# Fitting a minibinder to a mixed oily and polar surface

The site on this DUF3800 domain-containing protein posed a problem of mixed chemistry. Its helices displayed leucines, isoleucines and tyrosines among charged side chains, next to a loop with exposed backbone. A partner had to cover the oily parts without stranding polar groups away from water.

Target sequence: MRIFADESGCITKSKSLGTRFFVIAFLETDEPYNVIRQFRKAKAKYIRNNNIDFDIKDEIKGSEMPYGMKKSIFESLAEKTDVKFHFKIIDNFNIIDNLRSNTALAFNYFTYLTLANIHRISTSSSKNILNVMLDDRNTSIESLNSLEDYLRIKFMIETSTVSELKTTYKDSKSKDLIQVVDLFANTVFRIARNHAQGSNTDVRNRRLLEICNIGCPHYFPRKYCNIDICK

Starting minibinder, 74 residues: MSEEEKEKLRKENEELFQKLLSKLNPEDAEKLRRVYEKALGYTGSPELINYYLQPYRMAIDQGLDSETIFPGIK

Folding the sequences together gives this model.
Amino acid sequence: MRIFADESGCITKSKSLGTRFFVIAFLETDEPYNVIRQFRKAKAKYIRNNNIDFDIKDEIKGSEMPYGMKKSIFESLAEKTDVKFHFKIIDNFNIIDNLRSNTALAFNYFTYLTLANIHRISTSSSKNILNVMLDDRNTSIESLNSLEDYLRIKFMIETSTVSELKTTYKDSKSKDLIQVVDLFANTVFRIARNHAQGSNTDVRNRRLLEICNIGCPHYFPRKYCNIDICK
Amino acid sequence: MSEEEKEKLRKENEELFQKLLSKLNPEDAEKLRRVYEKALGYTGSPELINYYLQPYRMAIDQGLDSETIFPGIK
């Protein structure tokens, strides 16, 4: 099974409401080639139909992409692909200082917690092989080798639920899939940030989320998080 | 890292492990004991063992429940 991961926001000691929540998002697919094709087709169709002045081959970040383009992409993915999205929302206000002060370890731990749940509920026929593709952002991951070894101990040694595990940074083959995860991560992040800032309704981003095929929401720490993304 | 530094870290790892055991009920302490032995069998690197133990320390100190600390471990 193949998992593509990206984050929105950061783990931080800041007390700003705009930085209260951090999101790690995951894309699960057995058909990465079809996901890439449908993403590119929906993006090209929207650019053409709306006379958008973007080069189709250029990355458009989720923070900058028009709502209508995101909607067209997510509709195509939901209708024409096997994509399933997963996410974890981290409440920076309610995690201990050890997690905030060692962001690489905290990110690896949150990544593991979510991957364990994805693996448990996945219907993939190849669950015994786990390939994790991550964005190559240095500030989010300080040591990919340490993450791979950590996940191997967790999945291959502790539980023996995976026979092969590999982590890789984003490459030319996976860049479009990481862009799709970025769009989703930004969607979830905006709902969470707006909630933290006193807006309990984010109609556009909640509509985008409703289109997507998603797993159950995951929060950390669960007992302190008061946001409900799925509403 | 020198061999002396590695040996010092091995002792620190053992001290950390014993401290974590003391914070757990007997059932969870046995789970941690089993997974720690498996990790020691996987690697001789004290750096990797320390890296492996830190998420357990963080989870236990955060006050997470047994299912979150030890998902899928009987």
């Amino acid at each position: 099974m193949r998992i593509f991961a990206d984050e929105s926001g950061c783990i931080t000691k800041s007390k700003s409401l705009g930085t209260r929540f951090f999101v790690i998002a995951f894309l699960e697919t057995d058909e990465p080639y079809n996901v890439i094709r449908q993403f590119r087709k929906a993006k090209a169709k929207y650019i053409r139909n709306n006379n958008i002045d973007f080069d189709i081959k250029d990355e458009i970040k989720g923070s900058e992409m028009p709502y209508g383009m995101k909607k067209s992409i997510f509709e195509s993915l939901a209708e024409k692909t096997d994509v399933k999205f997963h996410f974890k929302i981290i409440d920076n206000f309610n995690i201990i200082d050890n997690l905030r002060s060692n962001t690489a370890l905290a990110f690896n731990y949150f990544t593991y917690l979510t991957l364990a749940n994805i693996h448990r509920i996945s219907t993939s026929s190849s669950k015994n092989i786990l390939n994790v593709m991550l964005d190559d952002r240095n500030t989010s991951i300080e040591s990919l080798n340490s993450l791979e070894d950590y996940l191997r101990i967790k999945f291959m040694i502790e539980t023996s639920t995976v026979s092969e595990l590999k982590t890789t940074y984003k490459d030319s083959k996976s860049k479009d899939l990481i862009q799709v995860v970025d769009l989703f991560a930004n969607t979830v992040f905006r709902i969470a940030r707006n909630h933290a800032q006193g807006s309990n309704t984010d109609v556009r981003n909640r509509r985008l989320l409703e289109i997507c095929n998603i797993g159950c929401p995951h929060y950390f720490p669960r007992k302190y998080c008061n946001i409900d993304i799925c509403k | 890292m020198s061999e002396e530094e590695k040996e010092k870290l091995r002792k620190e790892n053992e001290e950390l492990f014993q401290k974590l055991l003391s914070k757990l009920n007997p059932e969870d302490a046995e789970k941690l004991r089993r997974v720690y032995e498996k990790a020691l069998g996987y690697t001789g690197s004290p750096e990797l063992i320390n890296y492996y133990l830190q998420p357990y320390r963080m989870a236990i100190d955060q006050g997470l429940d047994s299912e979150t600390i030890f998902p899928g471990i009987k």

All structures here were modelled, and every effect on binding was computed from them rather than measured.

At the start, the binder's third helix made most of the contacts, spanning the target from Ile153 to the loop around Ile96. Its second helix lay against target Ile157 and Glu158. Each variant was built on the best design so far, called the current lead.

## M58S

With M58S installed, the design was predicted to be a far weaker binder. Binder Met58, on the third helix, had rested against target Leu99 and Leu105. Serine is short and polar, so it probably left those leucines uncovered, although the variant could not be placed reliably on the target. The starting design remained the lead.

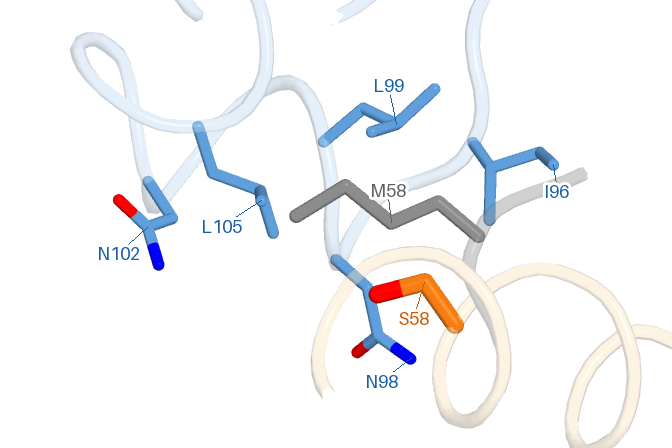
M58S near target Leu99 and Leu105, with the old side chain in gray, the new one in orange and target residues in blue. Here and below, any dashes link polar atoms that lie close in one sampled model; the discussion ignores those that don't recur across predictions.

## L48F and I73R

Together, L48F and I73R appeared to leave predicted affinity much lower. Binder Leu48, on the third helix, had fitted against target Asp149 and Ile153, while Ile73 in the binder's tail had grazed target Glu158 and Thr159. A bulky ring or a new charge may have disturbed the fit, but no dependable complex emerged to tell which. Both were dropped.

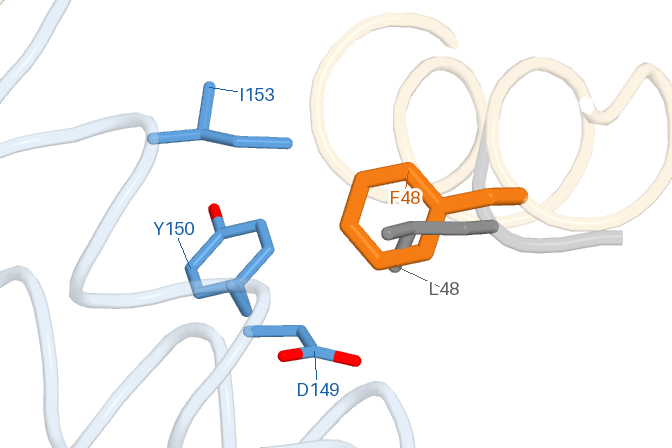
L48F beside target Asp149, Tyr150 and Ile153.

## Y52R and L64Y

Y52R with L64Y was expected to be highly detrimental to binding. On the third helix, binder Tyr52 had lain against target Tyr150 and Ile153 and hydrogen-bonded to Glu158. Binder Leu64, in the following loop, had touched target Tyr109 and Phe220. Arginine can pair with glutamate but lacks tyrosine's aromatic ring. The variant's placement was uncertain, neither mutation could be blamed alone, and the lead stood.

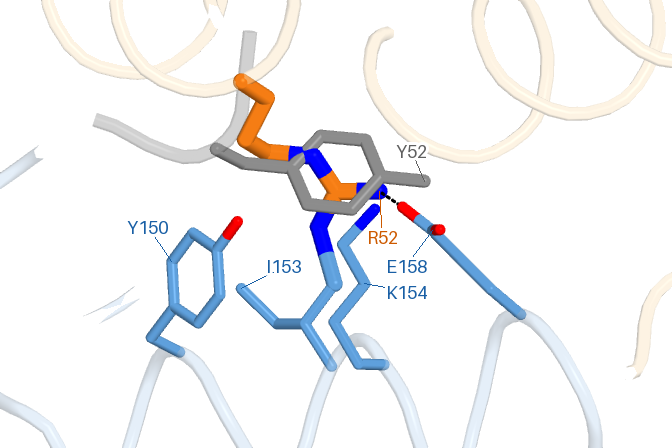
Y52R among target Tyr150, Ile153, Lys154 and Glu158.

## Y52F and A59L

The affinity forecast for Y52F with A59L was a steep decline from the current lead. Phenylalanine lacks the hydroxyl that binder Tyr52 had offered target Glu158, and leucine added bulk where binder Ala59 had met target Tyr109. Either a lost hydrogen bond or crowding was plausible, but the modelled arrangement was too uncertain to check. Neither was kept.

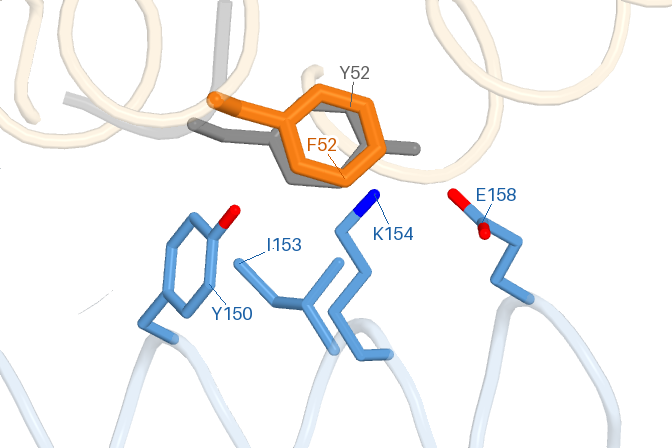
Y52F with target Tyr150, Ile153, Lys154 and Glu158.

## P55A and M58F

After P55A and M58F, the binder showed a predicted gain in affinity. Binder Phe58 kept methionine's contacts with target Leu99 and Leu105 and also reached Asn98. Binder Pro55 had touched target Tyr109 and Tyr150, whereas alanine touched only Tyr150. The ring may have covered the leucines more fully, and removing proline may have steadied the third helix. The credit could not be divided, and both entered the new lead.

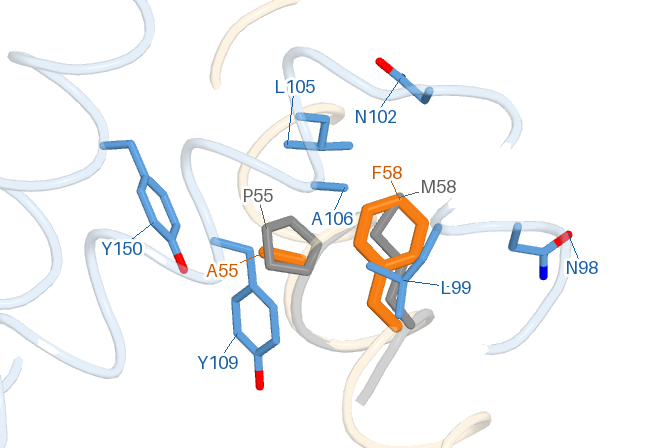
M58F and P55A facing target Asn98, Leu99, Leu105, Tyr109 and Tyr150.

## F17Y and Q54E

With F17Y and Q54E in place, the design was predicted to bind about as well as the current lead. Binder position 17, on the first helix, had no lasting target contact with either ring. Binder Gln54 had leaned on target Leu105, which glutamate only brushed. Meanwhile, binder Phe58 traded target Asn98 and Leu105 for Ile96, Tyr109 and Phe110, perhaps an even exchange. The lead was unchanged.

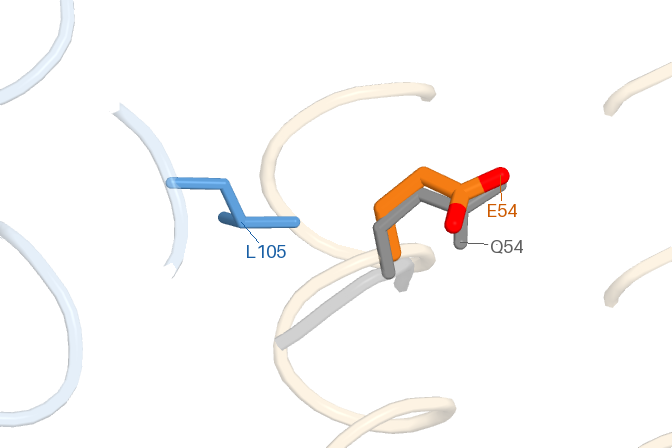
Q54E next to target Leu105.

## P71N

P71N seemed to leave computed affinity lower. In the binder's tail, Pro71 had skimmed target Tyr112 and Thr159. Asparagine skimmed Tyr112 and Ala116, and binder Lys74 gained a backbone hydrogen bond with target Asn117. These contacts did not explain the loss, though proline's rigidity may have mattered. Proline stayed.

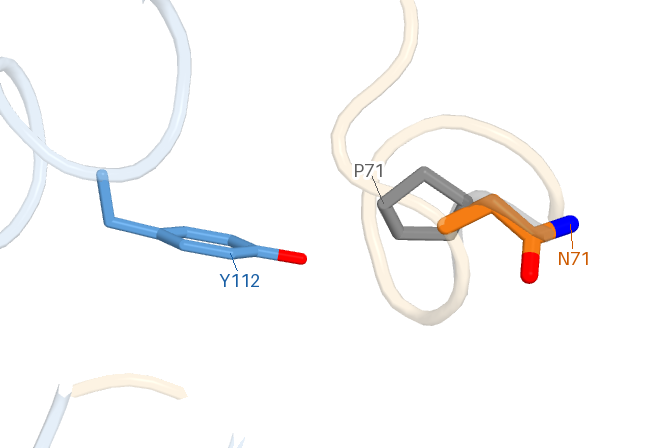
P71N near target Tyr112.

## Q62M

Relative to the current lead, Q62M was predicted to harm binding. At the end of the third helix, binder Gln62 had hydrogen-bonded to the backbone of target Asn94 and Ile96 and touched Phe220. Methionine nestled among target Ile95, Ile96, Phe220 and Pro221, but made neither bond. The extra oily contact apparently could not replace the amide, so glutamine was retained.

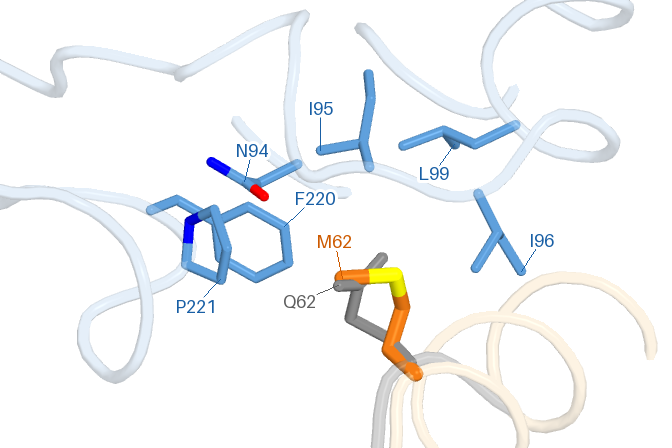
Q62M amid target Asn94, Ile95, Ile96, Phe220 and Pro221.

## Q62V and L64Y

For Q62V with L64Y, the computed verdict was a large drop in affinity. Binder Val62 touched only target Ile96 and lost the backbone hydrogen bonds. Binder Tyr64 kept leucine's contact with target Phe220 and added Tyr109. The missing amide was a reasonable suspect given Q62M, but the larger tyrosine may have contributed too. Both were discarded.

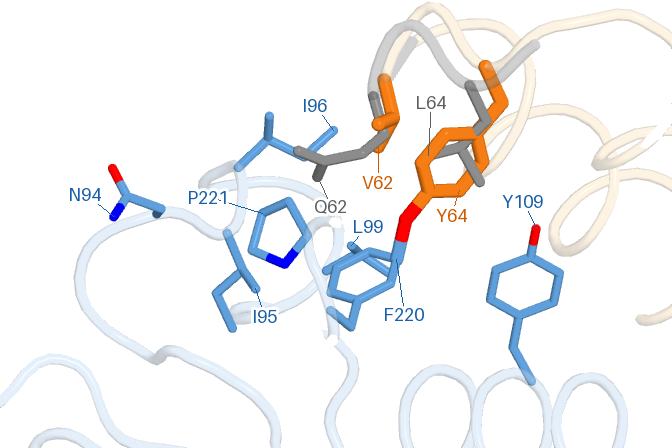
Q62V and L64Y with target Asn94, Ile96, Tyr109 and Phe220.

## V35L

After V35L, modelled affinity rose above that of the current lead. On the binder's second helix, valine and leucine both rested against target Glu158, while binder Tyr52 lost its contact with target Tyr150. Leucine's longer reach may have suited the carbon stem of the glutamate, but the contacts gave no clear reason. V35L joined P55A and M58F in the lead.

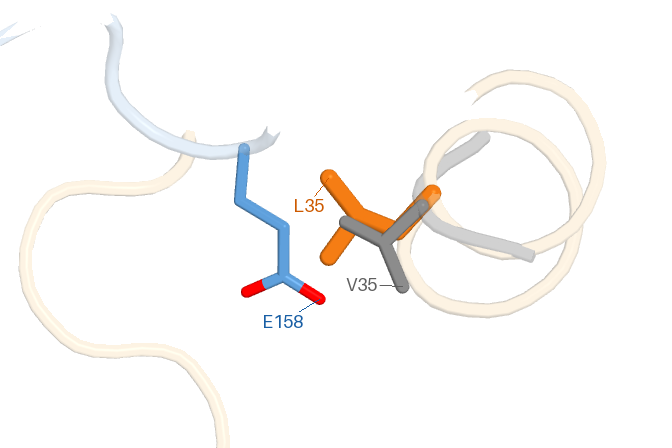
V35L against target Glu158.

## Y51T and T68M

Carrying Y51T and T68M, the design was predicted to be a roughly equivalent binder. On the third helix, binder Tyr51 had touched target Leu105, Ser146 and Tyr150 and hydrogen-bonded to Asn108. Threonine kept only Leu105 and Tyr150. In the binder's tail, Met68 lost threonine's faint contact with target Leu113. Tyrosine's extra contacts may have been dispensable, unless the mutations offset each other. Neither was adopted.

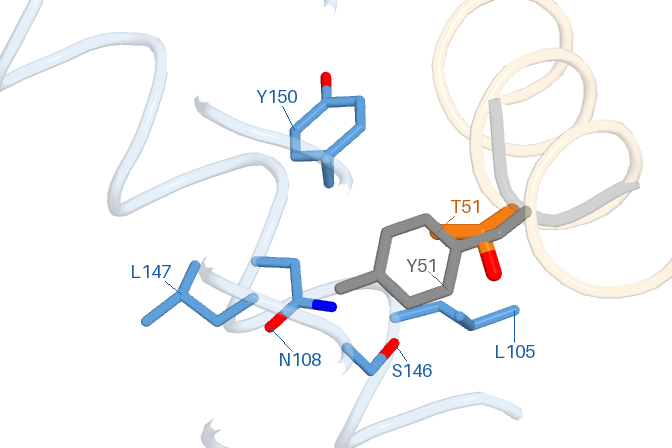
Y51T near target Leu105, Asn108, Ser146 and Tyr150.

## N25S

N25S appeared to leave predicted affinity about where it was. Neither small polar side chain at this binder loop position engaged the target consistently, which probably explained the indifference. The lead kept asparagine.

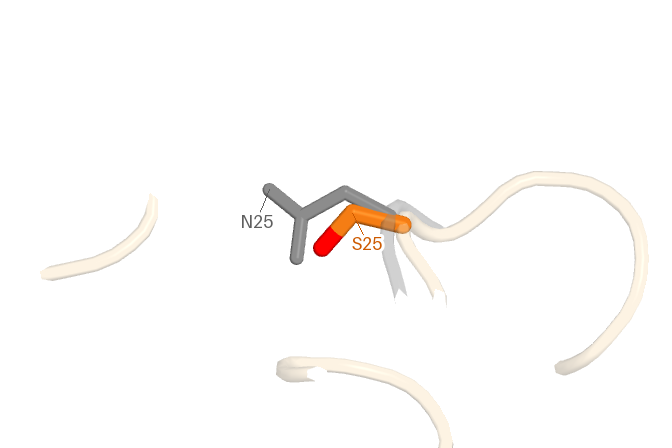
N25S, with no target residue close enough to draw.

## Q54M

Q54M was expected to be about neutral for binding. Like glutamine, methionine at this third-helix position lay against target Leu105. Together with the earlier glutamate variant, this suggested a position tolerant of varied chemistry. The mutation was not carried forward.

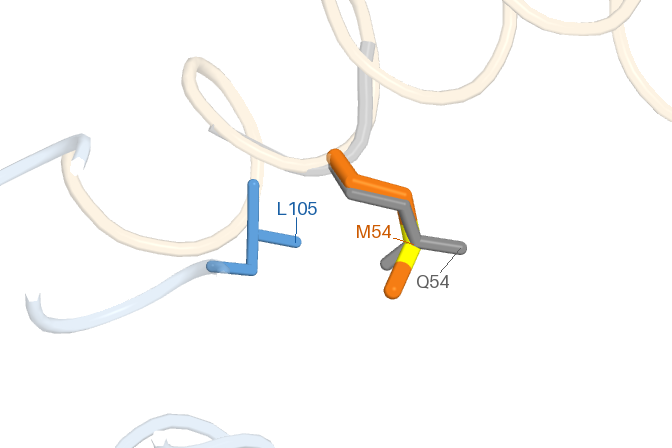
Q54M alongside target Leu105.

## Y42I

The prediction for Y42I was a sharp fall in affinity. On the second helix, binder Tyr42 had bridged target Ile153 and Ile157, but isoleucine reached only Ile157. Being hydrophobic was apparently not enough without the ring's length and breadth. Tyrosine stayed.

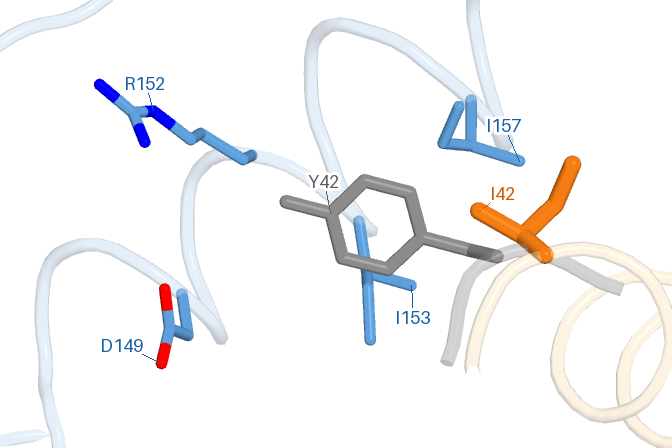
Y42I facing target Asp149, Arg152, Ile153 and Ile157.

## Y51L and Q62V

After Y51L and Q62V, the binder showed a heavy loss in predicted affinity. The mutations removed the groups that had hydrogen-bonded to target Asn108 and to the backbone of Asn94 and Ile96, and no trustworthy bound arrangement was found. Since the variant with Thr51 had held level, suspicion fell more on binder Val62, though Leu51 was never tried alone. The pair was rejected.

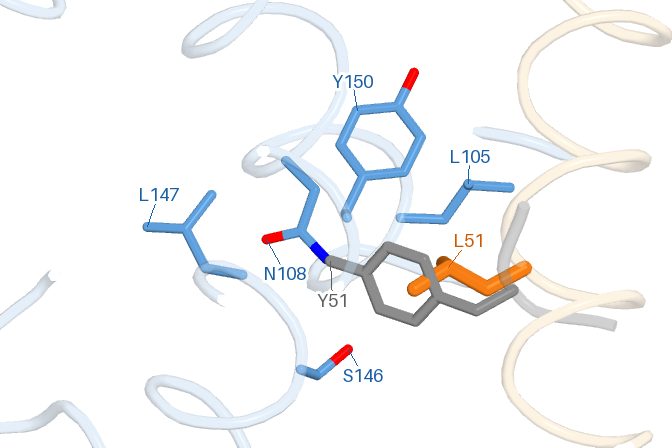
Y51L beside target Leu105, Asn108, Ser146 and Tyr150.

## A59M and T68M

With A59M and T68M installed, the design was predicted to bind far more weakly. Binder Met59 pressed against target Tyr109, which alanine had only grazed, while binder Met68 lost the light touch on target Leu113. Binder Tyr42 gained a hydrogen bond to target Asp149. The contacts did not explain the decline, but T68M had appeared in a neutral variant, so crowding at position 59 seemed likelier. Neither was kept.

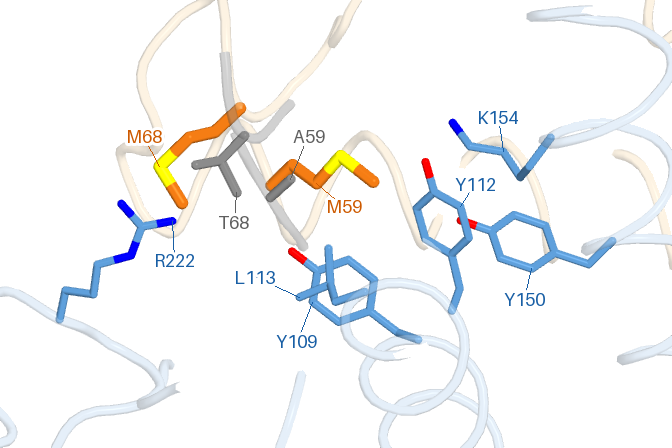
A59M and T68M with target Tyr109, Tyr112, Leu113 and Tyr150.

## The final design and what the target favored

The best design carried P55A, M58F and V35L. It was predicted to bind far better than the start, with a confidently modelled interface.

Final sequence: MSEEEKEKLRKENEELFQKLLSKLNPEDAEKLRRLYEKALGYTGSPELINYYLQAYRFAIDQGLDSETIFPGIK

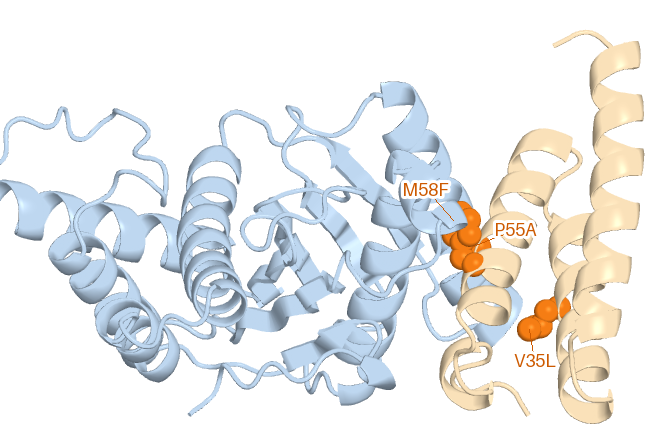
The final complex, with the target in pale blue, the binder in pale orange and the mutated side chains as orange spheres.

The predictions favored broad hydrophobic cover on the target's helices. Binder Phe58, introduced together with Ala55, covered target Leu99 and Leu105. Binder Tyr42 spanned target Ile153 and Ile157, with binder Leu48 alongside, and leucine was preferred to valine at binder position 35.

Polar anchors completed the fit. The best supported was binder Gln62, whose amide met the backbone of target Asn94 and Ile96. Binder Tyr52 and Tyr56 both hydrogen-bonded to target Glu158, although neither was tested alone. Binder positions 25 and 54 looked permissive.

The predictions disfavored a small polar residue at binder position 58, a shorter branched one at 42, hydrophobic replacements at 62 and asparagine in place of Pro71. Paired mutations also cautioned, less directly, against extra bulk at binder positions 59 and 64.